An exposed aspartate, on a strand beside an acidic loop, marks this site on a bacterial endonuclease. The binder is a nanobody, numbered sequentially along its chain, as is the target. All structures and binding outcomes here are computed, and none has been tested by experiment.

Target: MENLKKIKYTELNSKQKENYNFHKVASSLADYGFNSLRLNDDWQGADFIAINGDDMMKIQLKGRFTVDKKYINKEIYIAFIENDVIKLYRHDDAVAELPDNIKNSSSWSEFGGYSWGKTPKIYNSIIKEL

Starting nanobody: EVQLVESGGGLVQAGGSLGLSCSASGLTSSINSMGWYRQAPGKQREFVARIILGDFTSYADTVKGRFTISRDNAKNTVYLQMNSLKPEDTAVYYCSSRVRSGTTYWGQGTLVTVSS

This is the structural model for those sequences.
Amino acid sequence: MENLKKIKYTELNSKQKENYNFHKVASSLADYGFNSLRLNDDWQGADFIAINGDDMMKIQLKGRFTVDKKYINKEIYIAFIENDVIKLYRHDDAVAELPDNIKNSSSWSEFGGYSWGKTPKIYNSIIKEL
Amino acid sequence: EVQLVESGGGLVQAGGSLGLSCSASGLTSSINSMGWYRQAPGKQREFVARIILGDFTSYADTVKGRFTISRDNAKNTVYLQMNSLKPEDTAVYYCSSRVRSGTTYWGQGTLVTVSS
């Protein structure tokens, strides 16, 4: 083990980043008693399900704070890592507070989605840090 | 072990409002979710509302827009505000708590009667 080196996240490709994020998020949820079941298809837009008894969250992994019309009314939670902090929010809560300038953007109106480079402070109250 | 005690049940006219509360005691640091279920006479217990990880609320379709679940983590207390009550909401309301191990604890229940 002495020769093992930690990788930089920026050196990972797209698939490697997804896998890395899954393991980090799933490990953190386990501290809260959730078991994570990875989905083999794009069932209902979720990457995995976090389960603790009857409590279940359908979770989509993203690289940053994101809203997307395809997740509206699907009971999807979004998990992402920002500044080494694992963050979790209910997608529809983010859409409910979507600023007018984003609602009117071509990204949202034409392409159905928007992602922020840095999470806006207006969303701090809906984000759970794990 | 976790113990749950409900309060606030009673008789209310249709269209009225009623607030329930549930206090948890015991090993409350292990609690990861709290919620409400209800059971009408002759029916199975059904989900009403829950808070997961202290922040993420969900509701049964039959109560969305009328009921609000909230919490006070300092007291380990969860509340259910019930507005626009209908006779169909008549039931015994049970507080529930789920801990890290997956075990579910239940309160004794509190009766809510909605008269027409």

That aspartate is the target's Asp55, which initially meets the binder's Ser33, Arg50, Ile52 and Arg98. Each trial is compared with the reference, meaning the best design so far.

Q: What does the substitution D55N do in the binder's CDR2?

A: It is expected to give a stronger binder, and becomes the reference. The binder's Asp55 formed a salt bridge with target Lys128, whereas Asn55 simply rests against it. Binder Leu53, Phe56 and Arg100 gain contact with target Met57, Arg90 and Gly33, respectively. A neutral amide may let the loop settle better, even without the charge pair.

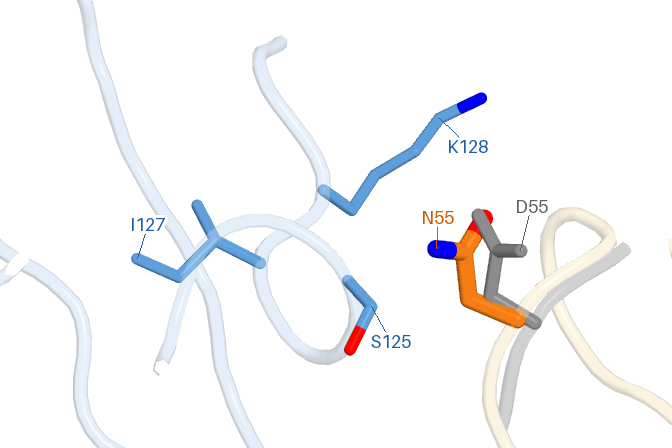
D55N near target Ser125, Ile127 and Lys128, with the old side chain gray, the new one orange and the target blue. Each close-up shows one of several predicted models, with close polar atoms joined by dashes; only those that persist from model to model count as bonds in the text.

Q: How do S58G in CDR2 and V99E in CDR3 fare together?

A: Predicted binding is about the same, so neither is kept. Binder Ser58 had no steady contact, and Gly58 only grazes target Arg90. Glu99 retains Val99's hydrogen bond to target Asn52, which comes from the binder's backbone and so needs no particular side chain.

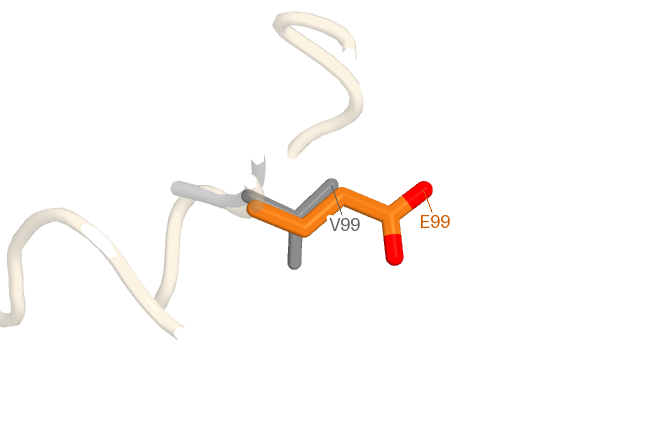
V99E, with no target residue close enough to be drawn.

Q: What about S101N in CDR3?

A: No real change in binding is expected, and the reference stays. Binder Ser101 only brushed target Asn52, and Asn101 finds no lasting partner, so there seems little to lose here.

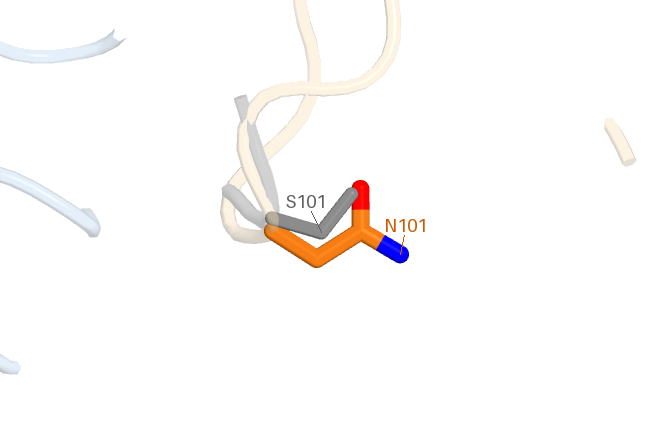
S101N, with no target residue near enough to appear.

Q: What follows from F56L and T57K in CDR2?

A: The pair is expected to make a far stronger binder, and both carry forward. Leu56 keeps Phe56's contacts with target Tyr77, Leu88, Tyr89 and Lys128 but leaves Arg90. Lys57 keeps Thr57's backbone hydrogen bond to target Arg90 and adds one to Tyr77. Binder Ile52 gains target Phe34 and Met57, and binder Arg50 bonds to the backbone of target Asp54, although binder Leu53 and Val99 lose backbone bonds. The smaller leucine may seat the loop better, but this trial cannot divide the credit.

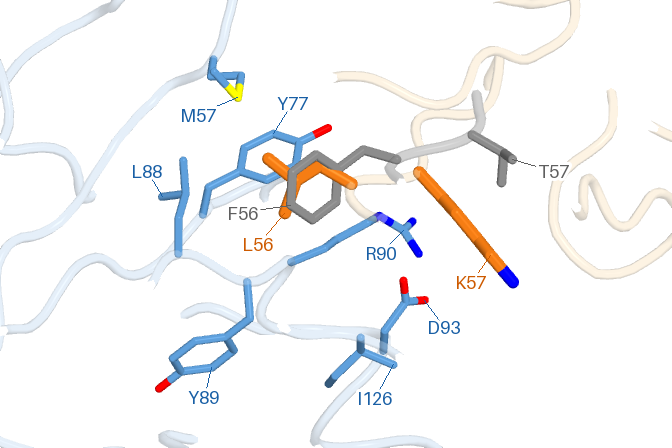
F56L and T57K among target Met57, Tyr77, Leu88, Tyr89 and Arg90.

Q: How does CDR3 respond to R100T with G102N?

A: A far weaker binder is expected, and both are dropped. Binder Arg100 lay against target Tyr32 and bonded through its backbone to target Asn52, which Gly102 skimmed. Neither replacement holds a steady contact, and the nanobody shifts on the target. Losing the long arginine beside an aromatic ring is a plausible cause, though the substitutions are not separated.

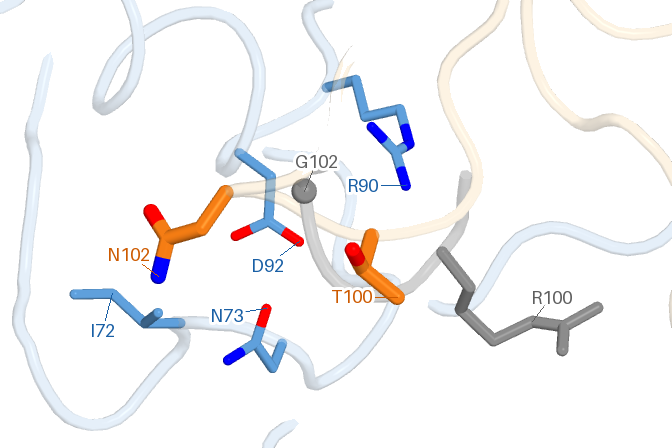
R100T and G102N, with the old binder laid onto the new pose near target Ile72, Asn73, Arg90 and Asp92.

Q: What happens with L56F in CDR2, while Lys57 stays?

A: This variant is expected to bind far more weakly, so Leu56 remains. Phe56 touches all of leucine's partners plus target Arg90, but binder Ile52 loses target Phe34 and Met57, and binder Arg50 loses its bond to target Asp54. With Lys57 present, leucine itself therefore matters. The ring probably gains its own contact at its neighbors' expense.

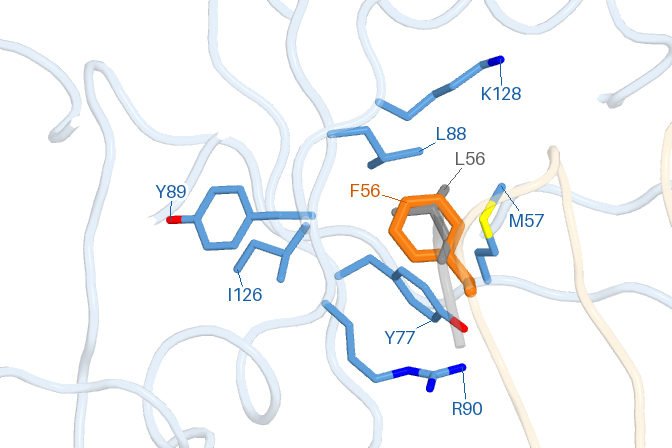
L56F beside target Tyr77, Leu88, Tyr89, Arg90 and Lys128.

Q: What does G102Q do in CDR3?

A: Expected binding hardly moves, and the reference is unchanged. Gln102 skims target Asn52, as glycine did, and also target Gly33. Binder Tyr37 gains a hydrogen bond to target Asp54 while binder Arg98 loses its salt bridge there. This room for a side chain hints that R100T was the costlier half of the earlier pair.

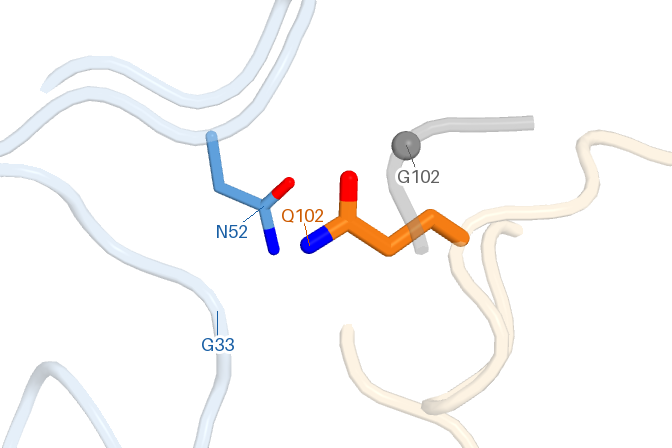
G102Q near target Gly33 and Asn52.

Q: How does L53F fare in CDR2?

A: It is expected to be a weaker binder and is set aside. Phe53 meets the same target residues as Leu53: Tyr32, Phe34 and Lys128. However, binder Arg50, Ile52 and Leu56 lose contacts with target Asp54, Phe34 and Lys128, respectively. The ring suits this hydrophobic patch chemically but may be too bulky for it.

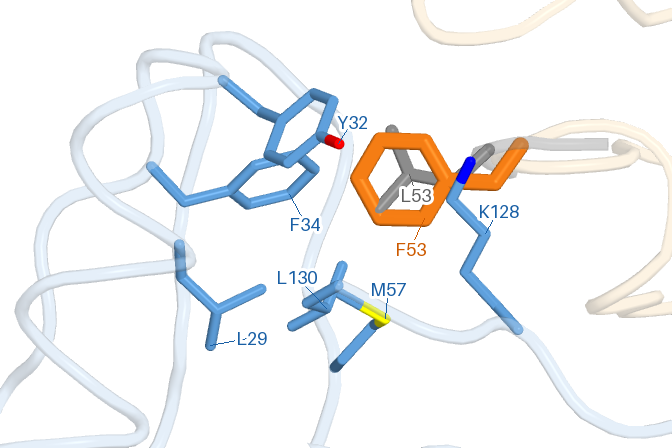
L53F among target Tyr32, Phe34, Met57 and Lys128.

Q: What comes of I52V with N55D, both in CDR2?

A: The prediction is a far weaker binder, and neither is adopted. In the reference, binder Ile52 touches target Phe34, Asp55 and Met57, while binder Asn55 now hydrogen-bonds to the backbone of target Ser125 and Ile127. The variant cannot be placed reliably, so its contacts are unknown. Valine has less reach, and aspartate cannot donate hydrogen bonds as an amide does, so either could be responsible.

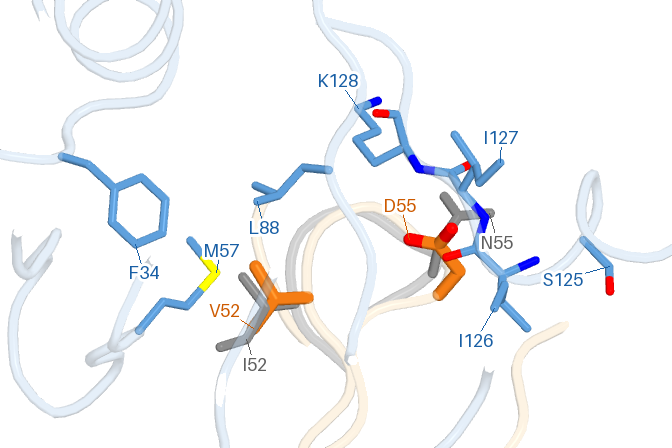
I52V and N55D laid onto the reference's pose, near target Phe34, Met57, Ser125, Ile127 and Lys128.

Q: And L53S in CDR2?

A: Far weaker binding is expected, so Leu53 stays. The model finds no dependable arrangement for the complex. Serine is probably too small and polar to cover target Tyr32 and Phe34 as leucine does. Together with the phenylalanine result, this suggests a preference for a medium-sized hydrophobic side chain.

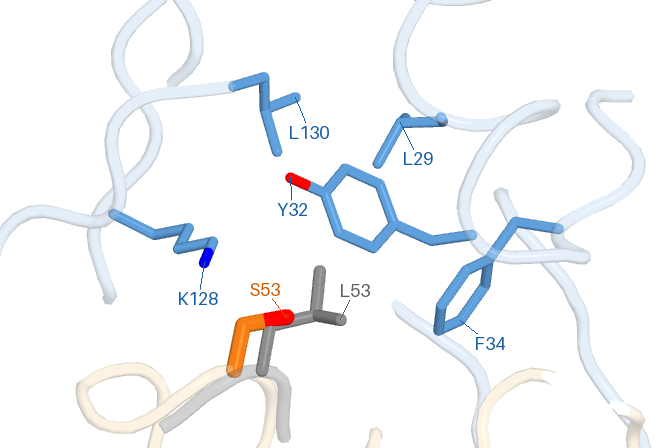
L53S laid onto the reference's pose, beside target Tyr32, Phe34 and Lys128.

Q: What is the effect of S33D in CDR1?

A: The variant is expected to be a far weaker binder and is discarded. Binder Ser33 hydrogen-bonds to target Asp55, but with Asp33 the nanobody's placement becomes uncertain. Swapping a hydroxyl donor for a carboxylate likely removes that bond and brings like charges together.

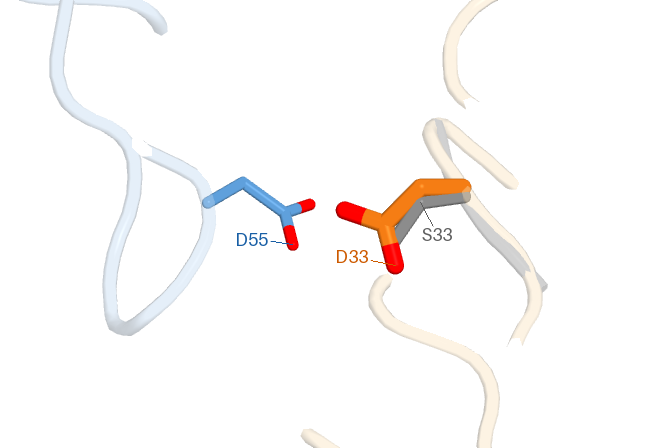
S33D laid onto the reference's pose, next to target Asp55.

Q: How do N32S in CDR1 and S58T in CDR2 fare?

A: Together they are expected to make a far weaker binder, and neither is retained. Binder Asn32 lay against target Tyr32 and bonded to its backbone, whereas Ser32 bonds to target Asn52 instead. Thr58, like Ser58, only grazes target Glu75 and Tyr77, now along with Arg90. Despite some gains elsewhere, binder Lys57 loses target Tyr77 and binder Tyr59 loses target Arg90. The lost grip on Tyr32 may matter most, but it is not isolated.

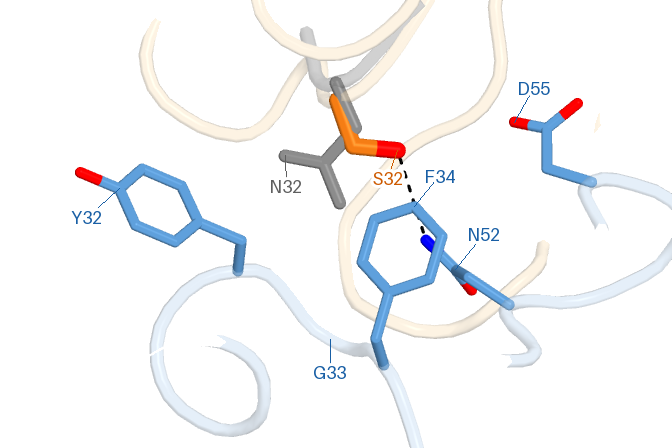
N32S near target Tyr32, Gly33, Phe34 and Asn52.

Q: What does N55K do in CDR2?

A: A far weaker binder is again expected, so Asn55 is kept. No trustworthy binding geometry emerges. Lysine probably cannot reproduce the short amide's bonds to the backbone of target Ser125 and Ile127, and it would put positive charge beside target Lys128. Asparagine has now outperformed both an acid and a base here.

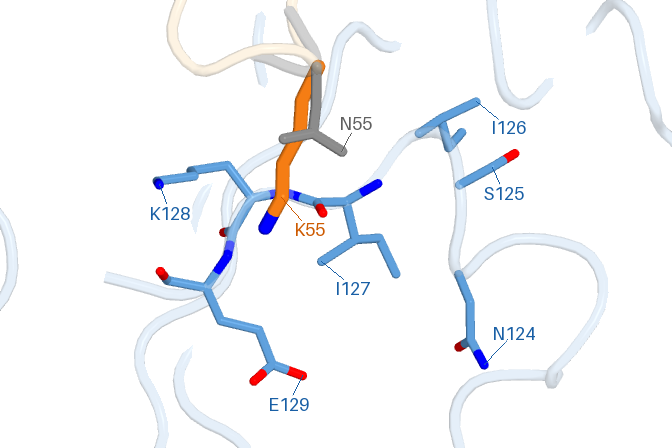
N55K laid onto the reference's pose, near target Ser125, Ile127 and Lys128.

Q: What happens with R98S in CDR3?

A: The result is expected to be a stronger binder, and it becomes the reference. Binder Arg98 lay along the target from Asn52 to Asp55, bonding to the backbone of Asn52 and forming salt bridges with Asp54 and Asp55. Ser98 only brushes those aspartates. In exchange, binder Gly102 gains a backbone hydrogen bond to target Asn52, and binder Thr104 bonds to target Asp54, though binder Ile52 loses target Phe34. Removing the bulky arginine may let the rest of CDR3 approach.

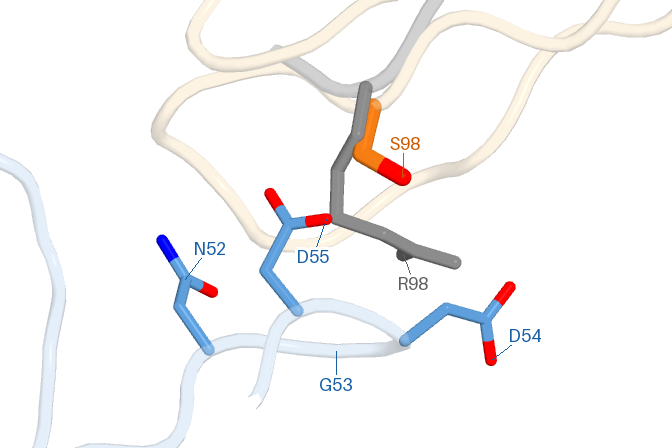
R98S beside target Asn52, Gly53, Asp54 and Asp55.

Q: What about S33I in CDR1 with T104H in CDR3?

A: Binding is expected to be far weaker, and the reference stands. Binder Ser33 and Thr104 hydrogen-bond to target Asp55 and Asp54, respectively, and the variant has no reliably modeled position. Isoleucine's side chain cannot donate a hydrogen bond, and histidine may be too large to stand in for threonine. Either or both could explain the loss.

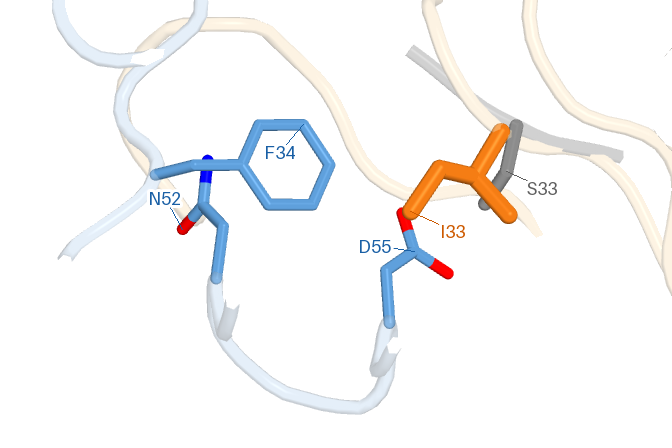
S33I laid onto the reference's pose, near target Phe34, Asn52 and Asp55.

Q: How does N32L fare in CDR1?

A: It is expected to be a far weaker binder and is not kept. Binder Asn32 bonded to the backbone of target Tyr32, while Leu32 touches target Leu39 in a shifted pose. Leucine is similar in size but lacks the amide, which suggests that this bond helps position the nanobody.

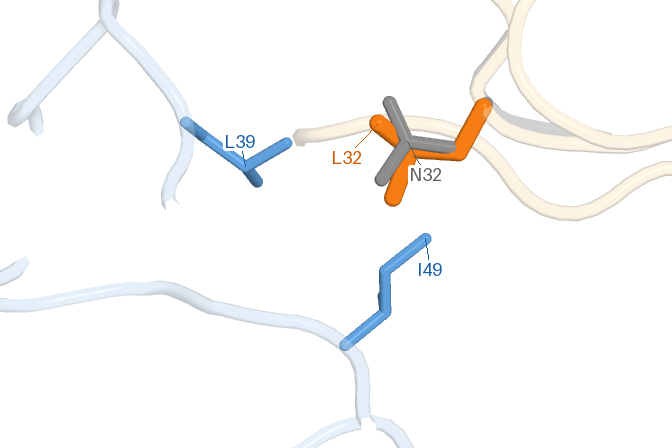
N32L, with the old binder laid onto the new pose near target Leu39 and Ile49.

The best design overall carries D55N, F56L, T57K and R98S. It is expected to be a far stronger binder than the starting nanobody, and its interface is modeled with confidence.

Final nanobody: EVQLVESGGGLVQAGGSLGLSCSASGLTSSINSMGWYRQAPGKQREFVARIILGNLKSYADTVKGRFTISRDNAKNTVYLQMNSLKPEDTAVYYCSSSVRSGTTYWGQGTLVTVSS

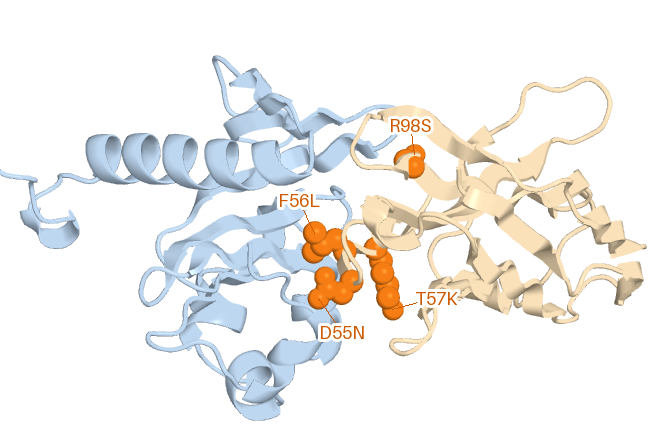
The whole final complex, with the target pale blue, the binder pale orange and the side chains that differ from the start as orange spheres.

The predictions favor a binder whose CDR2 fits the target's hydrophobic surface with aliphatic side chains: Ile52 against Met57, Leu53 against Tyr32 and Phe34, and Leu56 against Tyr77, Leu88 and Tyr89. Beside them, binder position 55 suits a neutral amide that reaches the target backbone at Ser125 and Ile127. Binder Lys57 bonds through its backbone to target Tyr77 and Arg90, though its side chain was never assessed alone. Binder Tyr59 and framework Lys64 extend the interface to target Arg90 and Glu75.

At target Asp54 and Asp55, the predictions favor small hydroxyl donors, binder Thr104 and Ser33, alongside Arg50 and a small residue at 98. Binder Asn32 and Arg100 appear to hold the region around target Tyr32, while the substitutions tried at binder positions 99 and 101, and glutamine at 102, change little. The models argue against phenylalanine at binder positions 53 or 56, serine at 53, leucine at 32, an acid at 33 and either charge at 55. They also caution against keeping a residue just for its salt bridges, since predicted binding improves when the binder gives up those of its Asp55 and Arg98.